# Mutating an antibody Fv against a TfoX N-terminal domain-containing protein

The target is a TfoX N-terminal domain-containing protein from unclassified Armatimonadota: MPNDKAQIEAWMAQMNAHTPVRTRAMFGGHGFYAGDIFFALADDNHLYFKVDDSNRADFESHGMEPFVPWPGAAPMGYYPLPTAILNDPEELGVWMDAAIAVAEANKKPARPRKKKA

The starting Fv, numbered sequentially along each chain: VH: EVKLEESGGGLVQPGGSMKLSCVASGFDFSSAIMNWVRQSPEKGLEWVAEIESKSFGYGTHYAESVKGRFTISRDDSKSSVYLQMNNLRPEDTGIYYCTRSIFGVLVYWGQGTLVTVSA VL: DIVLTQSPASLAVSLGQRATISCRASESVVNPIADALNWFQQKPGQPPKLLIYSASDRQSGVPARFSGSGSGTDFSLNIHPMEEDDIAMYFCQQSDDHPWTFGGGTKLEIK

Predicted complex (target, then binder):
């Protein structure tokens, strides 16, 4: 059904209007990268951005709470992107830049997936 | 409380077909990623198939050993996931679990249904 | 496919002592979200039950005597102190990349 994949494509179009973003199916969902920086994820019908102390207040001021992947699991360092921000191209760009900066500052040393020995 | 209940297992001859069903409750099924995982004494635990939620286009993934023979499907109005198994082989024998995965973690499991493929 | 090698295949531990189960991945299972290595307990006639996810996070309701450690390719499940209720099969599972794969299992018994 075209509608069921349209959400990923729509988010990609919105984010690519600001900076090049690629998506990758992983973990039973989708991850989003700017270059090699993983800054966002999609789980079901929600888009989540990477958060630390530097940008948490922005999300909390919109009433957002950290992503908990299932009941009783530890909260993750990702918050849902407010709809108002998603639908404002200038604000989306600002929040993307912040999430990318958070992800870059917290990046673990990379290990290439499926590389030869 | 999450509950997954499999049914449809039994005895089948090699080359035969069988359809497994799993009814789910206790979570938003339409947003869930569902899987089948099988277990045998010889091969241990083996992931078989995955179906994504509606919002992800109901995308499917299969273990190489079953690709082309098995089809995973779902009916969100019935909170159910299915596994159509065709051209069955003795090595397909095992307990088949319905599971829900979250970020690839197989968090919730049913009790399983036994499939025996024997001449 | 990422191959998970568990050791030992069978382990007997005295009550109150420490049981340690190892899982080695054929390639790194570190991804941007987590160390994608999970542990399951399976008792006879039951499905596997999640114990540890993301290498070291305990699932809700799992006793503190269960702990996970490791990173990259080398992971361990520790059970201390060993109790009779812990007699079971234990499996590691990777959630880094399709296909999701499992270790061969470790049978844990009381010595």
């Amino acid at each position: 059904m075209p509608n069921d994949k349209a959400q990923i494509e729509a988010w990609m179009a919105q984010m690519n209007a600001h900076t090049p973003v690629r998506t990758r199916a992983m973990f039973g969902g989708h991850g989003f990268y700017a270059g090699d920086i993983f800054f966002a994820l999609a789980d079901d019908n929600h888009l989540y951005f990477k958060v630390d102390d530097s940008n948490r207040a922005d999300f909390e001021s919109h009433g957002m709470e950290p992503f908990v992947p299932w009941p009783g699991a530890a909260p993750m360092g990702y918050y849902p992107l407010p709809t108002a921000i998603l639908n404002d191209p200038e604000e989306l760009g600002v929040w993307m830049d912040a999430a990318i900066a958070v992800a870059e500052a917290n990046k673990k040393p990379a290990r290439p997936r499926k590389k030869k020995a | 409380e999450v509950k997954l209940e499999e049914s449809g297992g039994g005895l089948v001859q090699p080359g035969g077909s069988m359809k497994l069903s799993c009814v789910a409750s206790g979570f938003d099924f339409s947003s869930a990623i569902m899987n089948w995982v099988r277990q045998s004494p010889e091969k241990g635990l083996e992931w078989v198939a995955e179906i994504e939620s509606k919002s992800f286009g109901y995308g499917t993934h299969y273990a190489e050993s079953v690709k082309g023979r098995f089809t995973i499907s779902r009916d969100d109005s019935k909170s159910s996931v299915y596994l159509q198994m065709n051209n069955l082989r003795p090595e397909d024998t095992g307990i088949y679990y319905c599971t829900r995965s979250i970020f690839g973690v197989l968090v919730y499991w049913g009790q399983g249904t036994l499939v025996t493929v024997s001449a | 496919d990422i191959v998970l090698t568990q050791s030992p295949a069978s382990l007997a531990v005295s009550l109150g002592q420490r049981a340690t189960i190892s899982c080695r991945a054929s390639e790194s299972v570190v991804n941007p979200i987590a160390d994608a290595l999970n542990w399951f307990q399976q008792k006879p006639g039951q499905p596997p039950k999640l114990l540890i996810y993301s290498a070291s996070d305990r699932q809700s309701g799992v006793p503190a005597r269960f702990s996970g450690s490791g990173s990259g390719t080398d992971f361990s499940l520790n059970i201390h102190p060993m109790e009779e209720d812990d007699i079971a099969m234990y499996f590691c599972q990777q959630s880094d990349d399709h296909p999701w794969t499992f270790g061969g299992g470790t049978k844990l018994e009381i010595k």

All structures and binding outcomes here are computed predictions, not measurements.

## Heavy Phe56Asn/light Asp97Ser

What do smaller polar residues do in CDR-H2 and CDR-L3?

They are predicted to be harmless, and the starting design remains the current lead. Heavy Phe56 packs against target Gly29 and His30, whereas Asn56 lies against target Gly28 and hydrogen-bonds to its backbone, in a shifted pose. Light Ser97 gives up a faint contact with target Lys114.

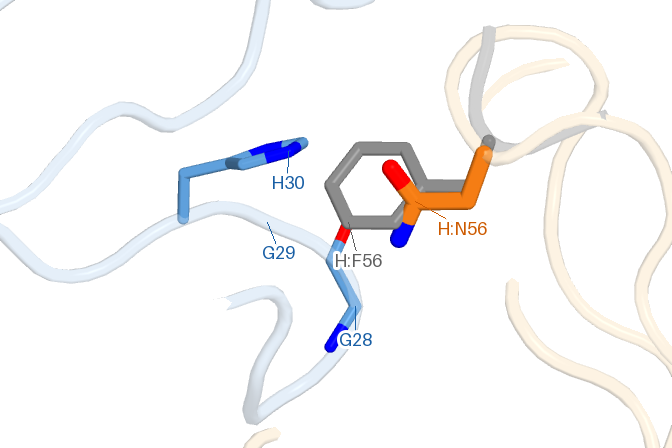
Heavy Phe56Asn near target Gly28, Gly29 and His30, with the old binder laid onto the new pose (old side chain gray, new orange, target blue). Each close-up shows one of several predicted models, with close polar atoms joined by dashes; the discussion ignores those that don't recur across predictions.

## Heavy Val107Thr/light Ser28Asn

How do modest polar changes fare in CDR-H3 and CDR-L1?

The modelled interface deteriorates. Heavy Thr107 still meets target Trp70, but its hydroxyl may suit the ring less than valine's methyl, and heavy Phe103 loses target Met76. Light Asn28 only grazes target Arg111 and Pro112.

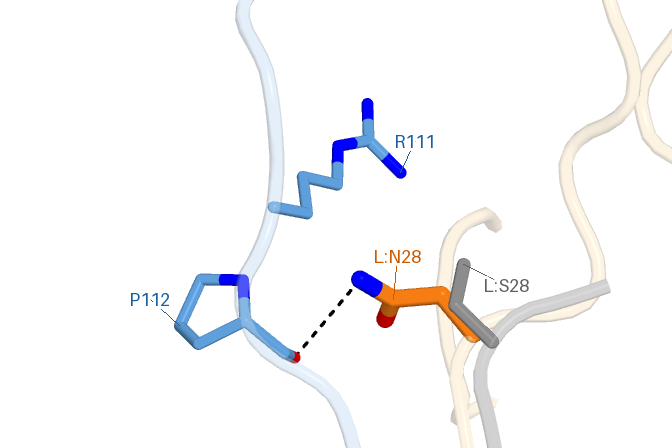
Light Ser28Asn beside target Arg111 and Pro112.

## Light Pro32Met/Asp97Ser

What follows from exchanging a CDR-L1 proline and a CDR-L3 aspartate?

The pair is predicted to impair binding. Light Met32 rests on target Phe38 just as proline does, and Ser97 again lets go of target Lys114. Since the first mutant tolerates Ser97, the loss of proline's rigidity is the likelier cause.

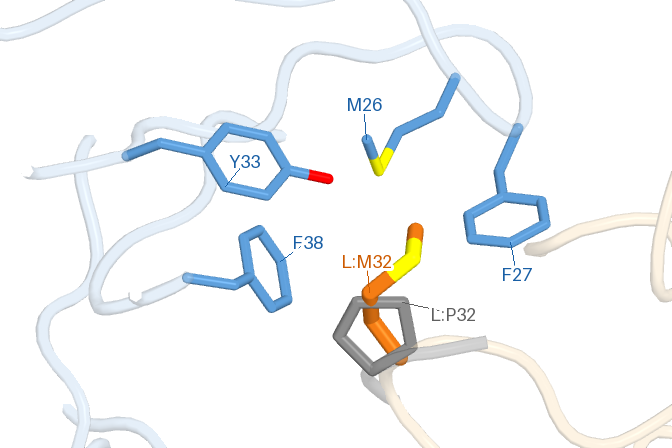
Light Pro32Met with target Met26, Phe27, Tyr33 and Phe38.

## Light Asp57Asn/Asp96Phe

What if CDR-L2 and CDR-L3 each shed a negative charge?

Predicted binding stays about level, so the current lead stands. Light Asp96 forms a salt bridge with target Arg113, while Phe96 merely brushes target Phe27. Light position 57 has no steady partner either way. The salt bridge appears dispensable in this combination.

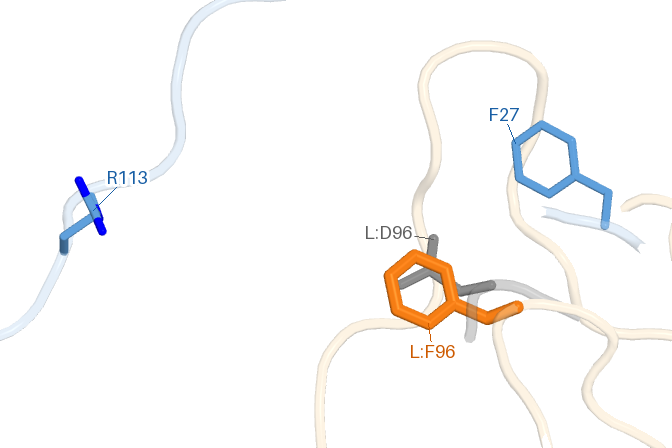
Light Asp96Phe with target Phe27 and Arg113.

## Heavy Ile102Leu/light Glu27Gln

Do conservative swaps in CDR-H3 and CDR-L1 matter?

These are predicted to be harmful. Heavy Ile102 sits against target Pro69 and Trp70, but leucine, branching farther from the backbone, keeps only Trp70. Heavy Phe103 also loses target Met76, suggesting a poorer fit for the loop. Light Gln27 removes a charge from the fringe of target Arg113 and Lys114, which could contribute.

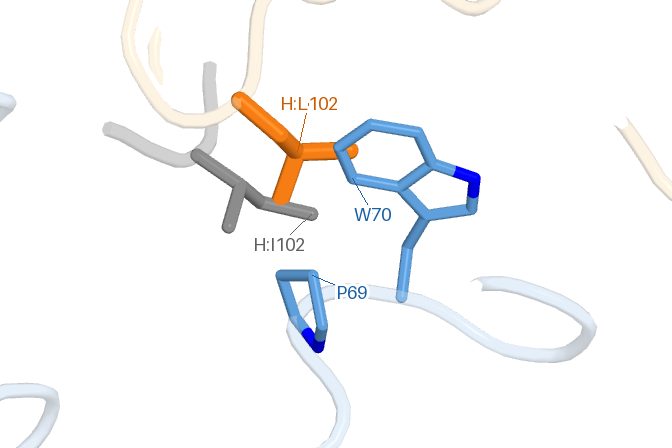
Heavy Ile102Leu with target Pro69 and Trp70.

## Heavy Lys54Ser/light Asp96Trp

How does serine in CDR-H2 combine with tryptophan in CDR-L3?

Together they are predicted to impair binding. Light Trp96 lies against target Arg113 in place of the salt bridge, and heavy Ser54 skims target Pro2, where lysine has no stable contact. Because the Phe96 mutant loses the same bridge harmlessly, tryptophan's bulk or the heavy mutation may be responsible.

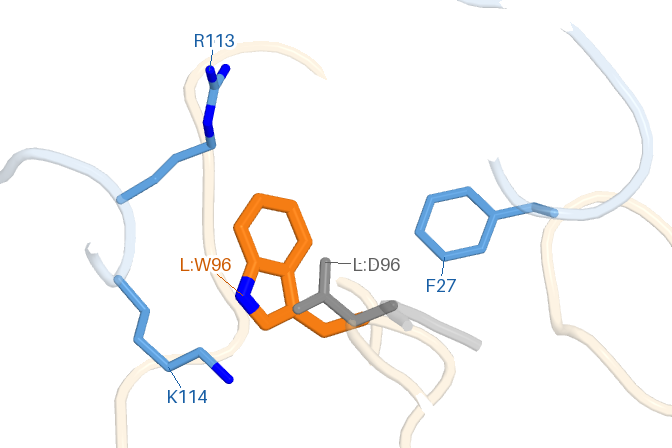
Light Asp96Trp with target Phe27, Arg113 and Lys114.

## Heavy Ser31Lys/light Glu27Asp

What comes of a lysine in CDR-H1 and a shorter acid in CDR-L1?

Predicted binding hardly changes, and neither mutation is kept. Heavy Lys31 forms a salt bridge with target Asp44, which serine only grazes, and heavy Asp28 no longer sits near that like charge. Light Asp27 loses faint contacts with target Arg113 and Lys114. The effects may cancel, or these peripheral charges may count for little.

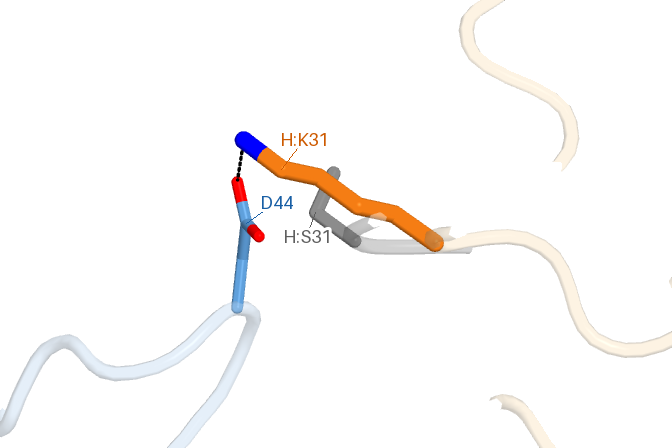
Heavy Ser31Lys beside target Asp44.

## Light Ile33Trp/Asp97Met

How do larger hydrophobic residues fare in CDR-L1 and CDR-L3?

The modelled interface deteriorates. Light Trp33 keeps target Met76 and reaches Met26 and Phe38, but abandons isoleucine's contact with target Phe27. Light Asn31 loses that ring too, and light Met97 only brushes it. The bulky indole may pry CDR-L1 away from this aromatic anchor.

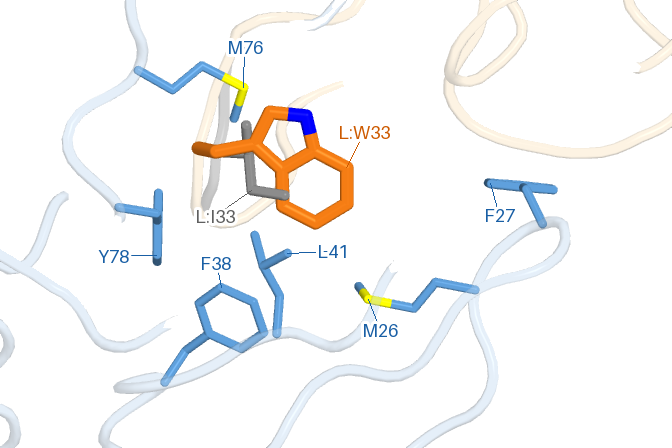
Light Ile33Trp among target Met26, Phe27, Phe38, Leu41, Met76 and Tyr78.

## Heavy Gly57Asp/Val105Thr

What happens with an acid in CDR-H2 and a hydroxyl in CDR-H3?

The pair is predicted to be harmless, leaving the current lead in place. Heavy Thr105 loosens valine's contact with target Trp70, while light Val30 gains one with target Lys108. Heavy position 57 has no steady partner before or after.

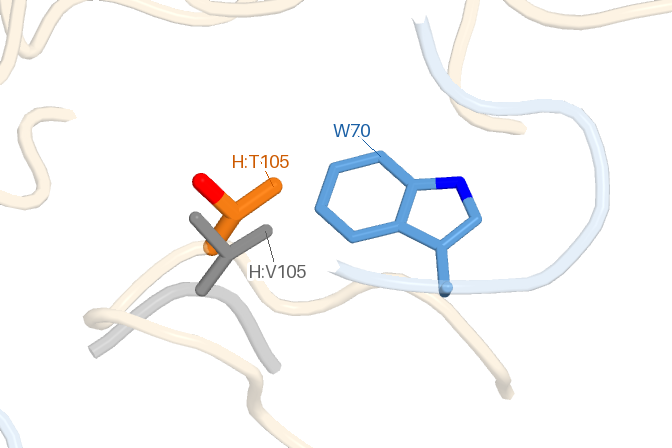
Heavy Val105Thr beside target Trp70.

## Heavy Gly57Asp/Gly104Asp

What if glycines in CDR-H2 and CDR-H3 both become aspartate?

This is predicted to improve binding, and the mutant becomes the current lead. Heavy Asp104 lies against target Phe27, which glycine scarcely reaches. The pose shifts: light Ile33 gains target Tyr78 and light Asp57 gains target Ala74, while heavy Ile33 and Ile102 loosen from target Gly28 and Pro69, respectively. Heavy Asp28 also leaves the like charge of target Asp44.

Heavy Asp57 still has no partner and shows no benefit in the previous mutant, so Asp104 is the likelier contributor, perhaps by reshaping CDR-H3.

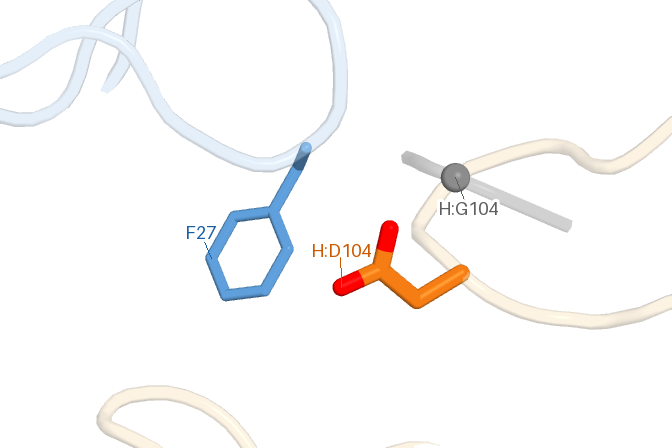
Heavy Gly104Asp beside target Phe27.

## Heavy Glu52Gln/Phe103Met

What do an amide in CDR-H2 and a methionine in CDR-H3 bring?

They are predicted to be helpful, and both pass into the current lead. Heavy Met103 retains phenylalanine's contacts with target Phe27, Phe67, Pro69 and Met76, though not Met1 and Leu41. Heavy Ile102 regains target Pro69, and light Pro32 picks up target Met26. A flexible side chain may let its neighbors settle, but heavy Gln52, which has no steady target contact, could share the credit.

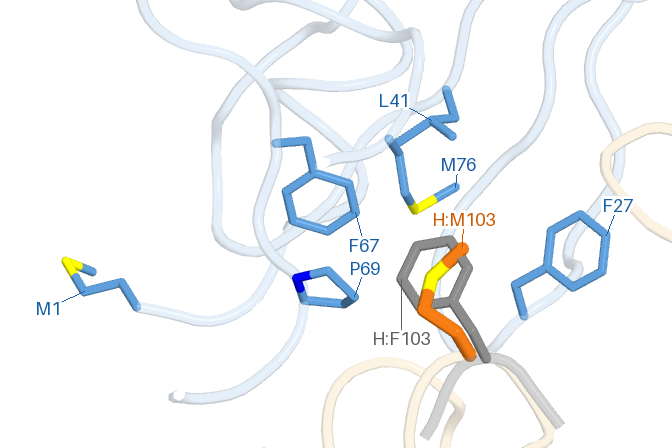
Heavy Phe103Met among target Met1, Phe27, Leu41, Phe67, Pro69 and Met76.

## Light Val30Ala/Tyr53Leu

What is the effect of trimming a CDR-L1 valine and a framework tyrosine?

The modelled interface deteriorates sharply. Light Tyr53 lies against target Trp70 and Ala73 and hydrogen-bonds to the backbone of Ala74. Leucine, with no hydroxyl, keeps only Trp70. Light Ala30 loses target Lys108, and heavy Met103 slips off target Pro69. A new hydrogen bond from heavy Asp104 to the backbone of target Phe27 apparently cannot compensate.

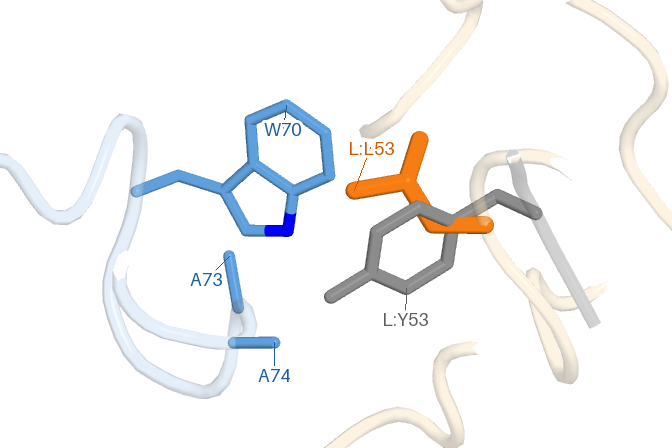
Light Tyr53Leu with target Trp70, Ala73 and Ala74.

## Heavy Val107Trp/Tyr108Leu

What if the end of CDR-H3 gains one aromatic residue and loses another?

This is predicted to be very harmful. Heavy Val107 nestles against target Trp70, and heavy Tyr108 grazes target Trp70 and Pro71, but neither replacement holds a steady contact. Taken with the Thr107 mutant, this suggests that position 107 prefers a compact nonpolar residue, although neither mutation is tested alone.

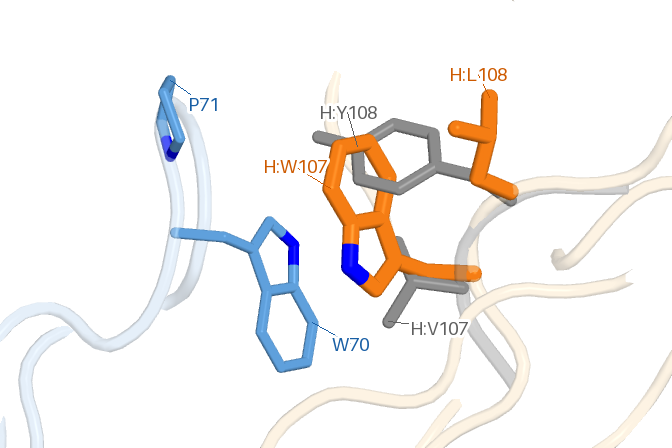
Heavy Val107Trp/Tyr108Leu near target Trp70 and Pro71.

## Heavy Phe56Ser/Val105Met

How does a smaller residue in CDR-H2 pair with a longer one in CDR-H3?

The mutant is predicted to impair binding. In the current lead, heavy Phe56 covers target Ala25, Gly28, Gly29 and His30. Serine leaves that patch and only skims target Asp4, apparently too short to bond with the backbone as asparagine does. Heavy Met105 keeps valine's contact with target Trp70 and adds no partner.

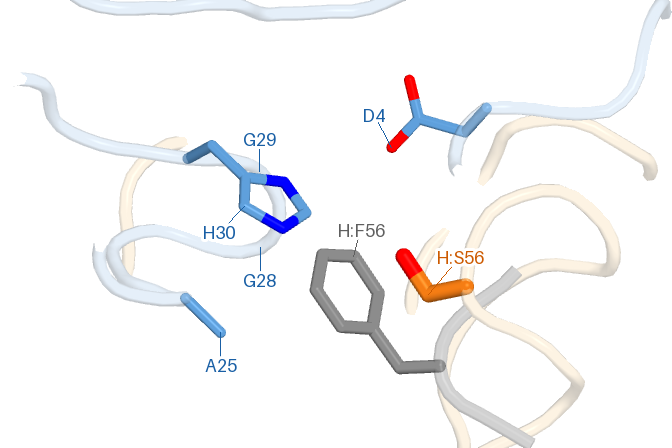
Heavy Phe56Ser with target Asp4, Ala25, Gly28, Gly29 and His30.

## Heavy Ser31Met/Asp104Leu

What do hydrophobic replacements do in CDR-H1 and CDR-H3?

They are predicted to impair binding severely. Heavy Leu104 meets target Phe27 as aspartate does, and heavy Met31 adds a contact with target Asp44, so the contacts do not explain the size of the loss. Aspartate may support the loop's shape, or methionine may be a poor neighbor for a carboxylate.

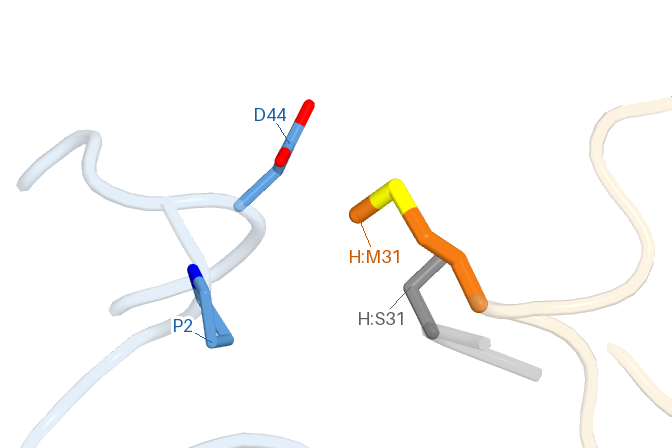
Heavy Ser31Met near target Pro2 and Asp44.

## Heavy Ile33Val/Phe56Asn

How does asparagine in CDR-H2 fare alongside a shorter residue in CDR-H1?

The modelled interface improves, making this the current lead. Heavy Asn56 trades phenylalanine's packing for hydrogen bonds to the backbone of target Gly28 and Gly29. Lacking side chains, glycines leave their backbone accessible to an amide. Heavy Val33 grazes target Gly28 as isoleucine does, and light Val30 loses target Lys108. The first mutant gains nothing overall with Asn56, so the benefit may depend on Val33 or the mutations already adopted.

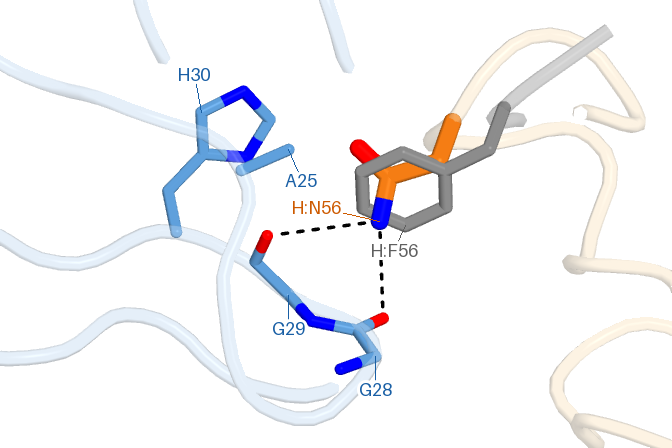
Heavy Phe56Asn with target Ala25, Gly28, Gly29 and His30.

## Light Tyr53Met/Asp96Gln

What follows from methionine in the framework and glutamine in CDR-L3?

The modelled interface deteriorates markedly. Light Met53 keeps target Trp70 but loses the hydrogen bond to target Ala74, and light Gln96 drops the salt bridge with target Arg113. Heavy Asn56 also loses its bond to target Gly29. New contacts from light Leu50, Asp57 and Ser60 to the target's Trp70 loop do not seem to compensate. Both mutants lacking Tyr53 fare badly, whereas the Phe96 mutant manages without the bridge, pointing to tyrosine as the greater loss.

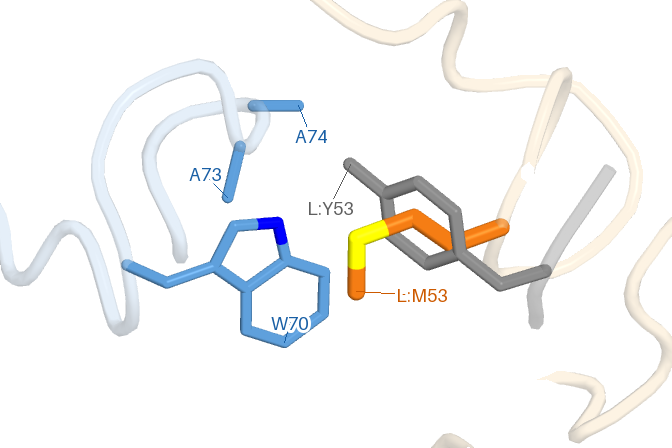
Light Tyr53Met with target Trp70, Ala73 and Ala74.

## What does this target want from a binder?

The best design carries heavy Ile33Val/Glu52Gln/Phe56Asn/Gly57Asp/Phe103Met/Gly104Asp and an unchanged light chain. Its interface is modelled with confidence, and it is predicted to bind far better than the starting Fv.

Its sequence is: VH: EVKLEESGGGLVQPGGSMKLSCVASGFDFSSAVMNWVRQSPEKGLEWVAEIQSKSNDYGTHYAESVKGRFTISRDDSKSSVYLQMNNLRPEDTGIYYCTRSIMDVLVYWGQGTLVTVSA VL: DIVLTQSPASLAVSLGQRATISCRASESVVNPIADALNWFQQKPGQPPKLLIYSASDRQSGVPARFSGSGSGTDFSLNIHPMEEDDIAMYFCQQSDDHPWTFGGGTKLEIK

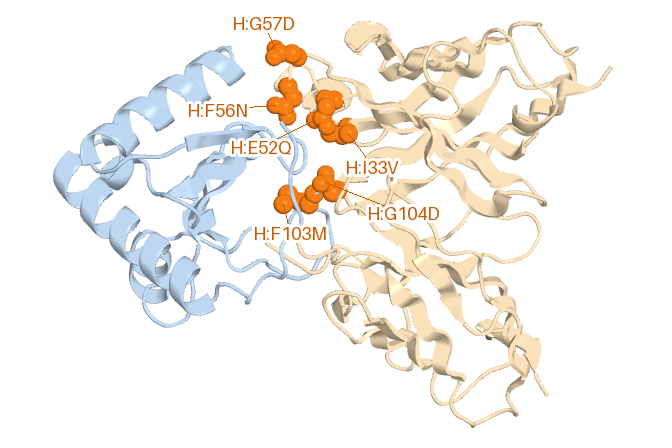
The final complex, with the target pale blue, the binder pale orange and side chains that differ from the start as orange spheres.

The predictions favor a close fit around target Phe27 and Trp70. On the Phe27 side, they favor flexible, hydrophobic heavy Met103, which also reaches target Phe67, Pro69 and Met76, with heavy Asp104 beside it. Compact light Pro32 and Ile33 cover the neighboring hydrophobic surface, including target Phe38.

Around target Trp70, they favor branched nonpolar residues at heavy 102 and 107, ideally isoleucine and valine, while heavy 105 tolerates threonine as well as valine. Light Tyr53 supplies both a ring and a backbone hydrogen bond. At target Gly28 and Gly29, heavy Asn56 is favored in the final setting.

Salt bridges to target Asp44 and Arg113 appear secondary. The predictions argue against replacing light Tyr53, putting tryptophan at light 33 or heavy 107, shrinking heavy 56 to serine, or making heavy 104 hydrophobic. Since every mutant pairs two changes, each single-position preference remains an inference.